# Mutating a minibinder against YjaB

The target is the putative N-acetyltransferase YjaB from Planctomycetaceae.

Target sequence: MIRRFTDNDITEVGQIWLEASLIAHDFVSADFWQADHEVMVSELLPGANGYVHETEGTIDGFVLVAPQQRSNYMGALFVSPQRQGRGIGTQLLDHIKALRGSLTTSVYKQNQRTVEFYKSRDFQVVGESVCEHTGCEEYELEWTGNPDQPRVS

Starting binder sequence: SEIEKALDKILKKGAKATEEELKRVRKKLLKWAEENIDEDPEGVMRILRKYYRKVKKQVEKVKNNPEALRLWEAFLRFIGLLINMLKRNQ

Folding the sequences together gives this model.
Amino acid sequence: MIRRFTDNDITEVGQIWLEASLIAHDFVSADFWQADHEVMVSELLPGANGYVHETEGTIDGFVLVAPQQRSNYMGALFVSPQRQGRGIGTQLLDHIKALRGSLTTSVYKQNQRTVEFYKSRDFQVVGESVCEHTGCEEYELEWTGNPDQPRVS
Amino acid sequence: SEIEKALDKILKKGAKATEEELKRVRKKLLKWAEENIDEDPEGVMRILRKYYRKVKKQVEKVKNNPEALRLWEAFLRFIGLLINMLKRNQ
Repeated sequence: MIRRFTDNDITEVGQIWLEASLIAHDFVSADFWQADHEVMVSELLPGANGYVHETEGTIDGFVLVAPQQRSNYMGALFVSPQRQGRGIGTQLLDHIKALRGSLTTSVYKQNQRTVEFYKSRDFQVVGESVCEHTGCEEYELEWTGNPDQPRVS
Repeated sequence: SEIEKALDKILKKGAKATEEELKRVRKKLLKWAEENIDEDPEGVMRILRKYYRKVKKQVEKVKNNPEALRLWEAFLRFIGLLINMLKRNQ
């Protein structure tokens, strides 16, 4: 079940972000992600806009979005490592696709599983960059909308 | 822009900037980014990256002052995370 993120969700969402980052981005030190987690929980998640996926009262994934304006930037999308492989990421992504006409995102090149996830969901590589925060190389990915998948809110 | 003026002002303070002043600017930056990301996502990202680089230089300038270093490194991490949250889902 997908519902709006609220500040009551900060602890669970922050933990998912940390656990998923530690596993998927192990090419960056755990101390780096733990320091990021502290800033996320205390300064960036309060008042954030987004959606959570719940199964039987437990949050198992989330996506952060721009405020109410129609923007093509998709924020963070993370699924609990213990709950991956169950279509949660696809459900969250489809929810956002229904709200936006196109989406852009960046994914670390070393996170090939996530690169393949987005490519399998009709994103295409449109560029490359270096993340200034981590120093790691990224693909820039774009979903341009599709007549059989168009959604706008 | 008013956010750039606030960022330039705090950067000019350098090691004299207090923790409260730096946190206040970070809150303004977050609010500004949220309010503008829909209408001008590339402009928001350009400003965030511009000031990430300027704060990184500020960190280098205060590296021999442990208290200022801690505060400016936290600022740098905040901007880097904000950039990642607006571009990234992992």

All structures and binding changes here are computed predictions, not experimental observations.

## 1. R77F+F78V

Is the R77F+F78V variant expected to keep, gain or lose binding relative to the starting baseline?

It is likely to lose a great deal. In the binder's fourth helix, F77 gives up arginine's salt bridge to target D36 and hydrogen bond to the target F32 backbone. The smaller V78 still touches target V39 but no longer reaches E43 or L44, and the pose shifts. Either mutation could be responsible, and neither is kept.

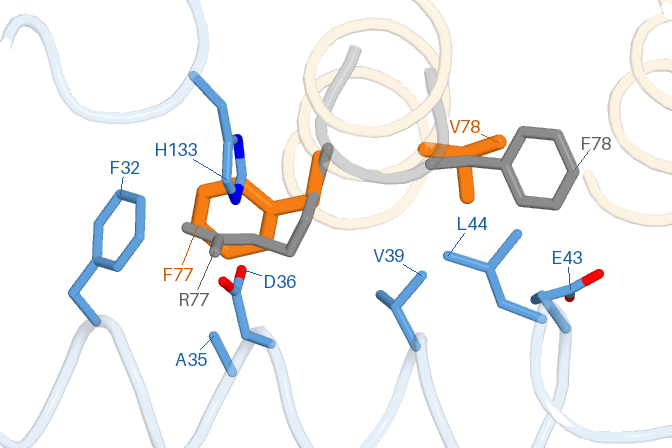
R77F+F78V near target F32, D36, V39 and L44, with old side chains gray, new ones orange and target residues blue. Here and below, any dashes link polar atoms that lie close in one sampled model; the text goes by what most predictions agree on, which may be fewer bonds.

## 2. R26A+K87F

Is R26A+K87F bad news for binding?

Yes, very bad news in the prediction. Binder R26, in the second helix, pairs with target E43, while K87, in the terminal loop, pairs with target E140. Neither replacement can form a salt bridge, but with no reliable pose the cause remains uncertain. The baseline stands.

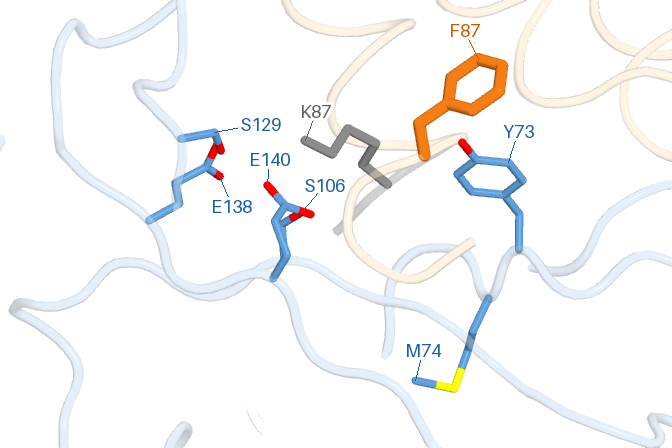
K87F, overlaid on the baseline pose, near target S106, E138 and E140.

## 3. L30H+R53K

What happens to binding when the binder carries L30H+R53K?

Predicted binding stays about level. Histidine replaces leucine against target L44, while K53, in the third helix, loses arginine's salt bridge to target E132. That bridge appears dispensable here, but the mutations are not adopted.

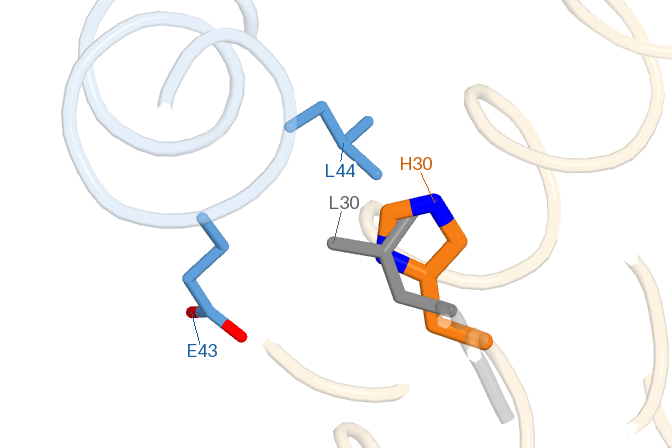
L30H beside target E43 and L44.

## 4. D38E+E39M

Is the effect of D38E+E39M on affinity enhancing, neutral or detrimental?

It is predicted to be roughly neutral. At the end of the binder's second helix, the longer E38 trades contact with target S71 for a salt bridge to R70. Binder position 39 has no consistent partner before or after. The new charge pair brings no evident net benefit, and the baseline is unchanged.

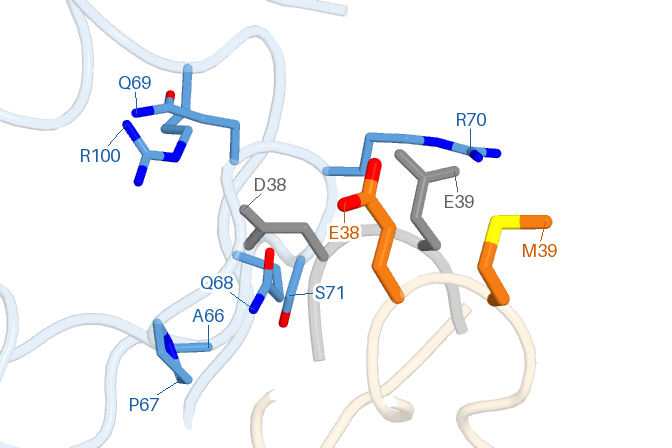
D38E+E39M beside the target loop containing Q68, R70 and S71.

## 5. L81Y

Should the L81Y variant keep, gain or lose binding?

It is expected to lose heavily. Binder L81 nestles among D36, V39, M40 and L44 on a target helix, whereas the variant has no dependable pose. Tyrosine is probably too bulky or too polar for this largely hydrophobic site. Leucine stays.

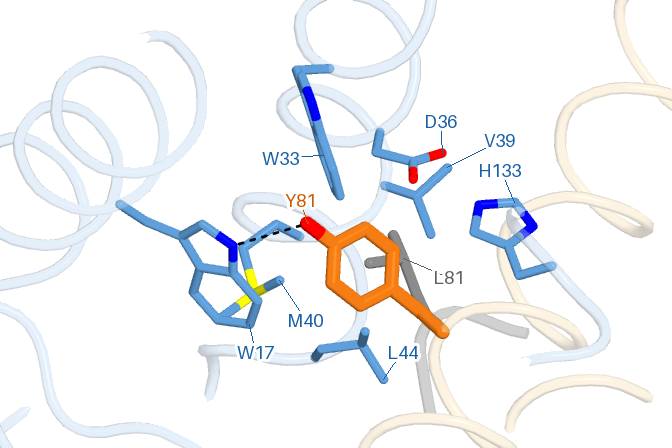
L81Y among target D36, V39, M40 and L44.

## 6. R26M

Does R26M spell trouble for binding?

No, the prediction is good news. Methionine lies against target E43, and binder K23 takes over the salt bridge that R26 made. A few contacts elsewhere disappear, so the gain is not fully explained, but position 26 evidently needs no charge when a neighbor supplies one. This variant becomes the baseline.

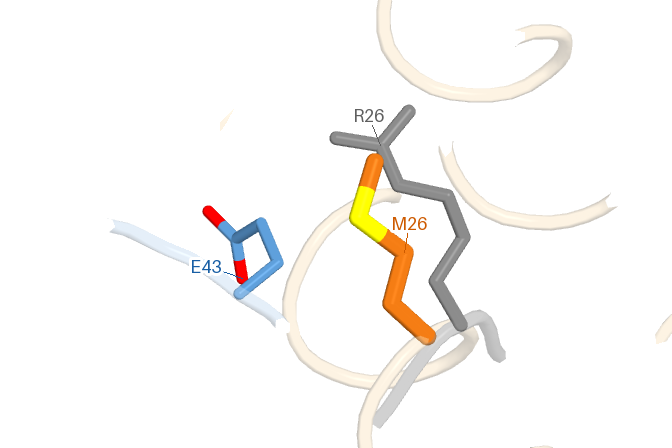
R26M next to target E43.

## 7. K23I+R77T

How does binding respond to K23I+R77T?

Predicted binding deteriorates sharply, and no trustworthy pose emerges. The mutations remove the binder's salt bridges to target E43 and D36, respectively. Both variants lacking R77 fare badly, suggesting that it matters, although each carries a second mutation. The baseline holds.

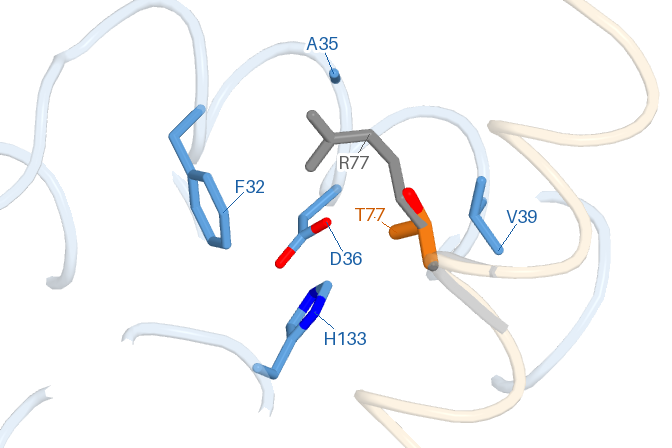
R77T, overlaid on the baseline pose, near target F32, D36 and H133.

## 8. D38A+F75R

Would you class D38A+F75R as enhancing, neutral or detrimental?

It is computed to be enhancing. Binder F75 has no steady partner, but arginine there reaches from the fourth helix to target E43, taking over the salt bridge from binder K23. A38 touches target R70 instead of Q68 and S71, and binder L30 and F78 regain contact with target L44 and V39, respectively. The new bridge is a plausible contributor, though not isolated. Both mutations enter the baseline.

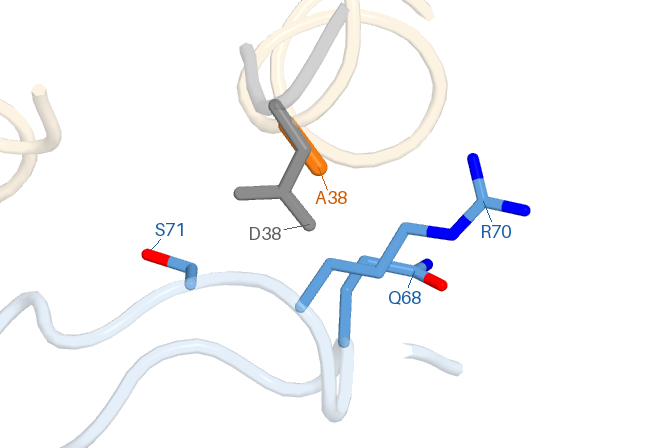
D38A near target Q68, R70 and S71.

## 9. R75K+I83F

Is binding likely to be kept, gained or lost with R75K+I83F?

Some is likely to be lost. K75 preserves the bridge to target E43, and binder position 83 makes no lasting target contact with either side chain. Apart from binder K23 leaving E43, the contacts explain little. Arginine's broader hydrogen-bonding group may suit the glutamate better, or F83 may disturb the binder itself. Neither mutation is retained.

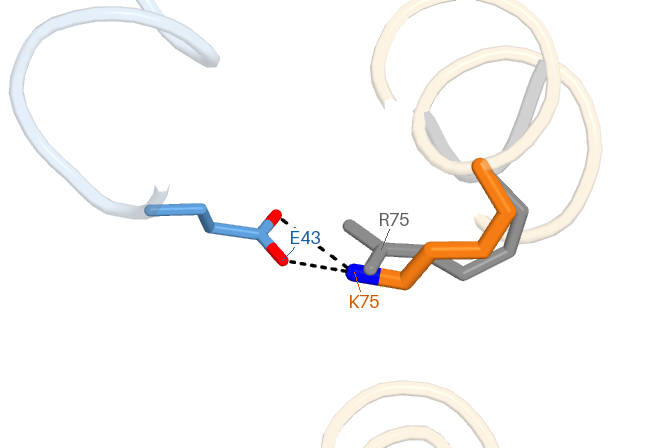
R75K facing target E43.

## 10. L81F+N84D

Is L81F+N84D unwelcome news for the interface?

Yes, predicted binding falls steeply. F81 loses leucine's contacts with target W17 and M40, and the pose moves. Binder N84 only grazes the target, whereas D84 puts a negative charge near target E138. Repulsion and poor aromatic fit are both plausible, the latter echoing L81Y. The baseline remains.

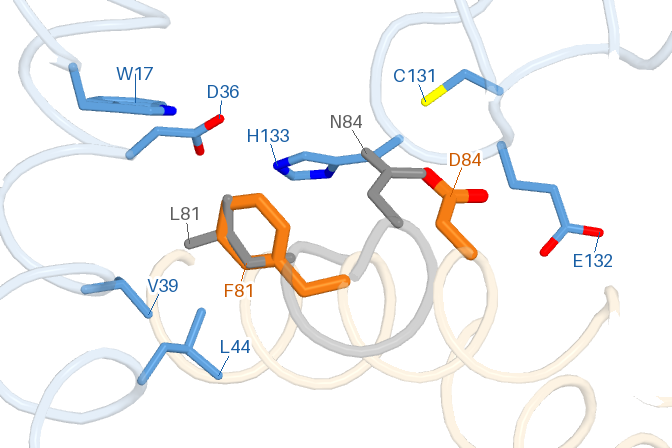
L81F+N84D near target W17, D36, V39, L44 and H133.

## 11. L30R+L82F

What becomes of binding with L30R+L82F?

It is modelled as roughly unchanged. R30 still touches target L44 and adds hydrogen bonds to the target backbone at E43, L44 and P46. F82 rests against that same L44, which binder L82 only brushes. More contacts need not mean a better design, and the variant is set aside.

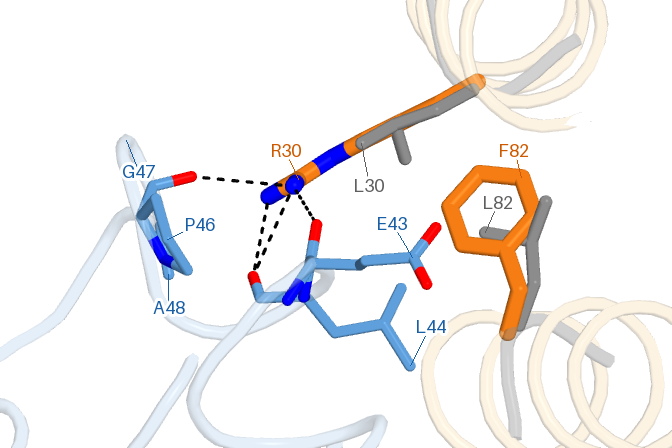
L30R+L82F around target E43, L44 and P46.

## 12. L30K+A38D

Does L30K+A38D enhance affinity, leave it alone or reduce it?

Predicted affinity is enhanced. Lysine maintains contact with target L44, presumably through its hydrocarbon stem. The restored D38 touches target Q68 and R70 and hydrogen-bonds to the backbone of R70 and S71, which alanine's side chain cannot do. Binder N89 also gains a hydrogen bond to target E140. The mutations share the credit and form the new baseline.

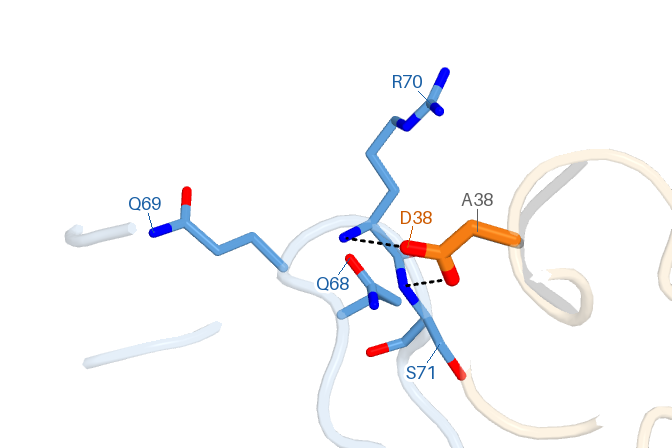
A38D against target Q68, R70 and S71.

## 13. Y52L+M85W

Is the Y52L+M85W variant expected to keep, gain or lose binding?

A large loss is expected. Binder Y52 leans on target E132 and H133 and hydrogen-bonds to the latter, while leucine holds neither. W85 leaves methionine's partners, target M40 and L44, for a patch including L64, Y73 and G75. Binder D38 also loses some of its hold on the target loop. Either mutation may be costly, and both are dropped.

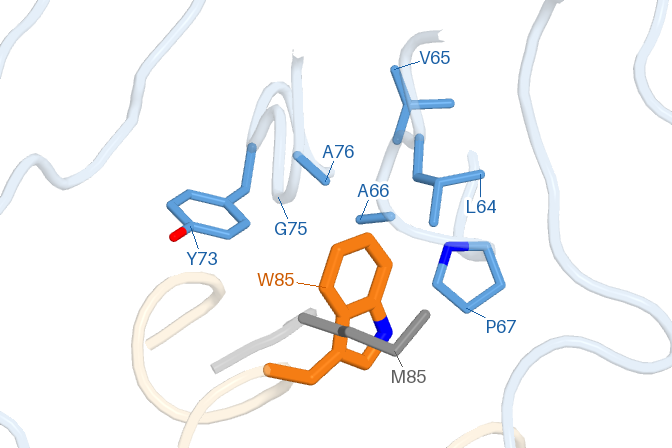
M85W near target L64, Y73 and G75.

## 14. Y52Q+R75A

Is Y52Q+R75A bad news for binding?

Yes, the predicted penalty is large. Q52 merely skims target E132 and H133, suggesting that polarity cannot replace tyrosine's ring. A75 forfeits the salt bridge to target E43, and the binder's bridges to target R70 and E132 also vanish. The two mutations' effects cannot be separated, and the baseline stays.

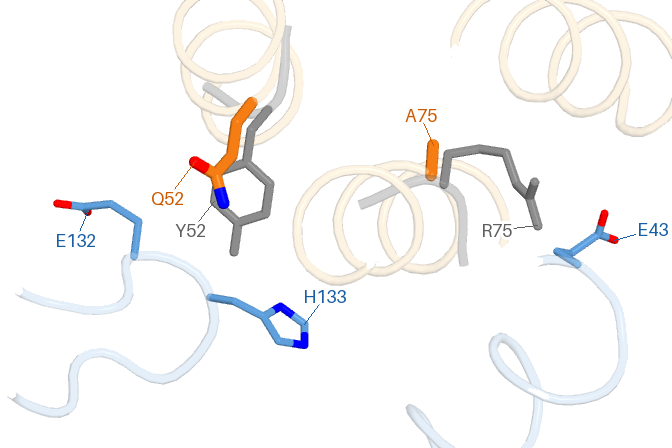
Y52Q+R75A with target E43, E132 and H133.

## 15. R75F+M85F

What does R75F+M85F do to binding?

Binding is predicted to deteriorate. F75 cannot pair with target E43, although binder K23 resumes that role. F85 keeps target L44 but exchanges M40 for L64, so a rigid ring may fit less well than flexible methionine. Neither mutation carries forward.

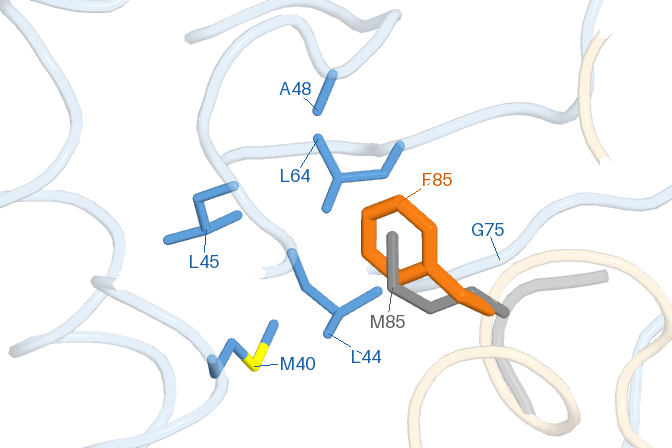
M85F among target M40, L44 and L64.

## 16. N84L+M85W

Is N84L+M85W enhancing, neutral or detrimental?

It is strongly detrimental in the model. L84 makes fuller contact than asparagine with target C131 and H133, but W85 again abandons target M40 and L44. Binder D38 and E39 also lose contacts with target R70. This recurring pattern points toward tryptophan, though it is never tested alone. The baseline is retained.

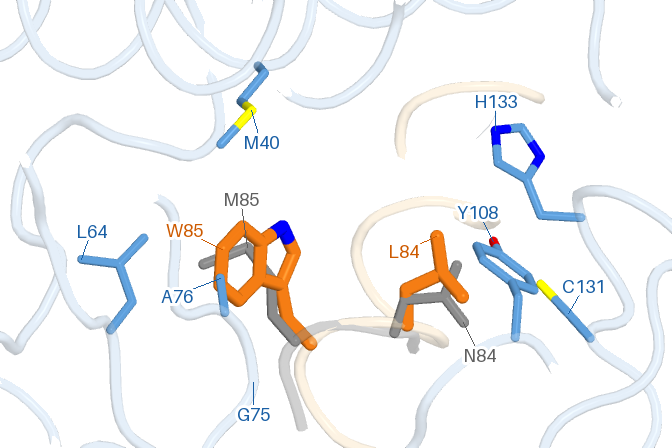
N84L+M85W near target M40, L64, G75, C131 and H133.

## What the predictions favor

The best design is variant 12, carrying R26M+L30K+F75R relative to the start. Its predicted binding is far better, and its interface is modelled with confidence.

Final binder sequence: SEIEKALDKILKKGAKATEEELKRVMKKLKKWAEENIDEDPEGVMRILRKYYRKVKKQVEKVKNNPEALRLWEARLRFIGLLINMLKRNQ

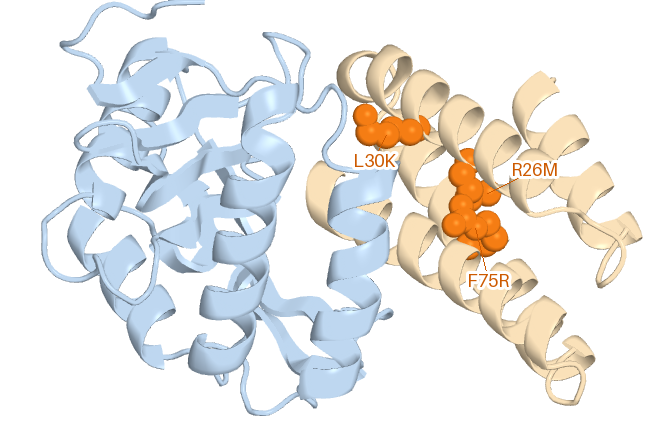
The final complex, with the target pale blue, the binder pale orange and side chains differing from the start as orange spheres.

The predictions favor a hydrophobic core of binder F78, L81 and M85 against target V39, M40 and L44. Around it, they favor arginines at binder positions 75 and 77 for target E43 and D36, tyrosine at 52 for target E132 and H133, and aspartate at 38 for the target backbone at R70 and S71. The binder's tail adds K87 and N89 opposite target E138 and E140. Binder position 26 does well with methionine, while position 30 accepts varied side chains that reach target L44.

The changes to avoid appear to be aromatic rings at binder positions 81 and 85, negative charge at 84, and removal of Y52, R75 or R77. Only the penalty for tyrosine at 81 is isolated; the other warnings are inferred from paired mutations.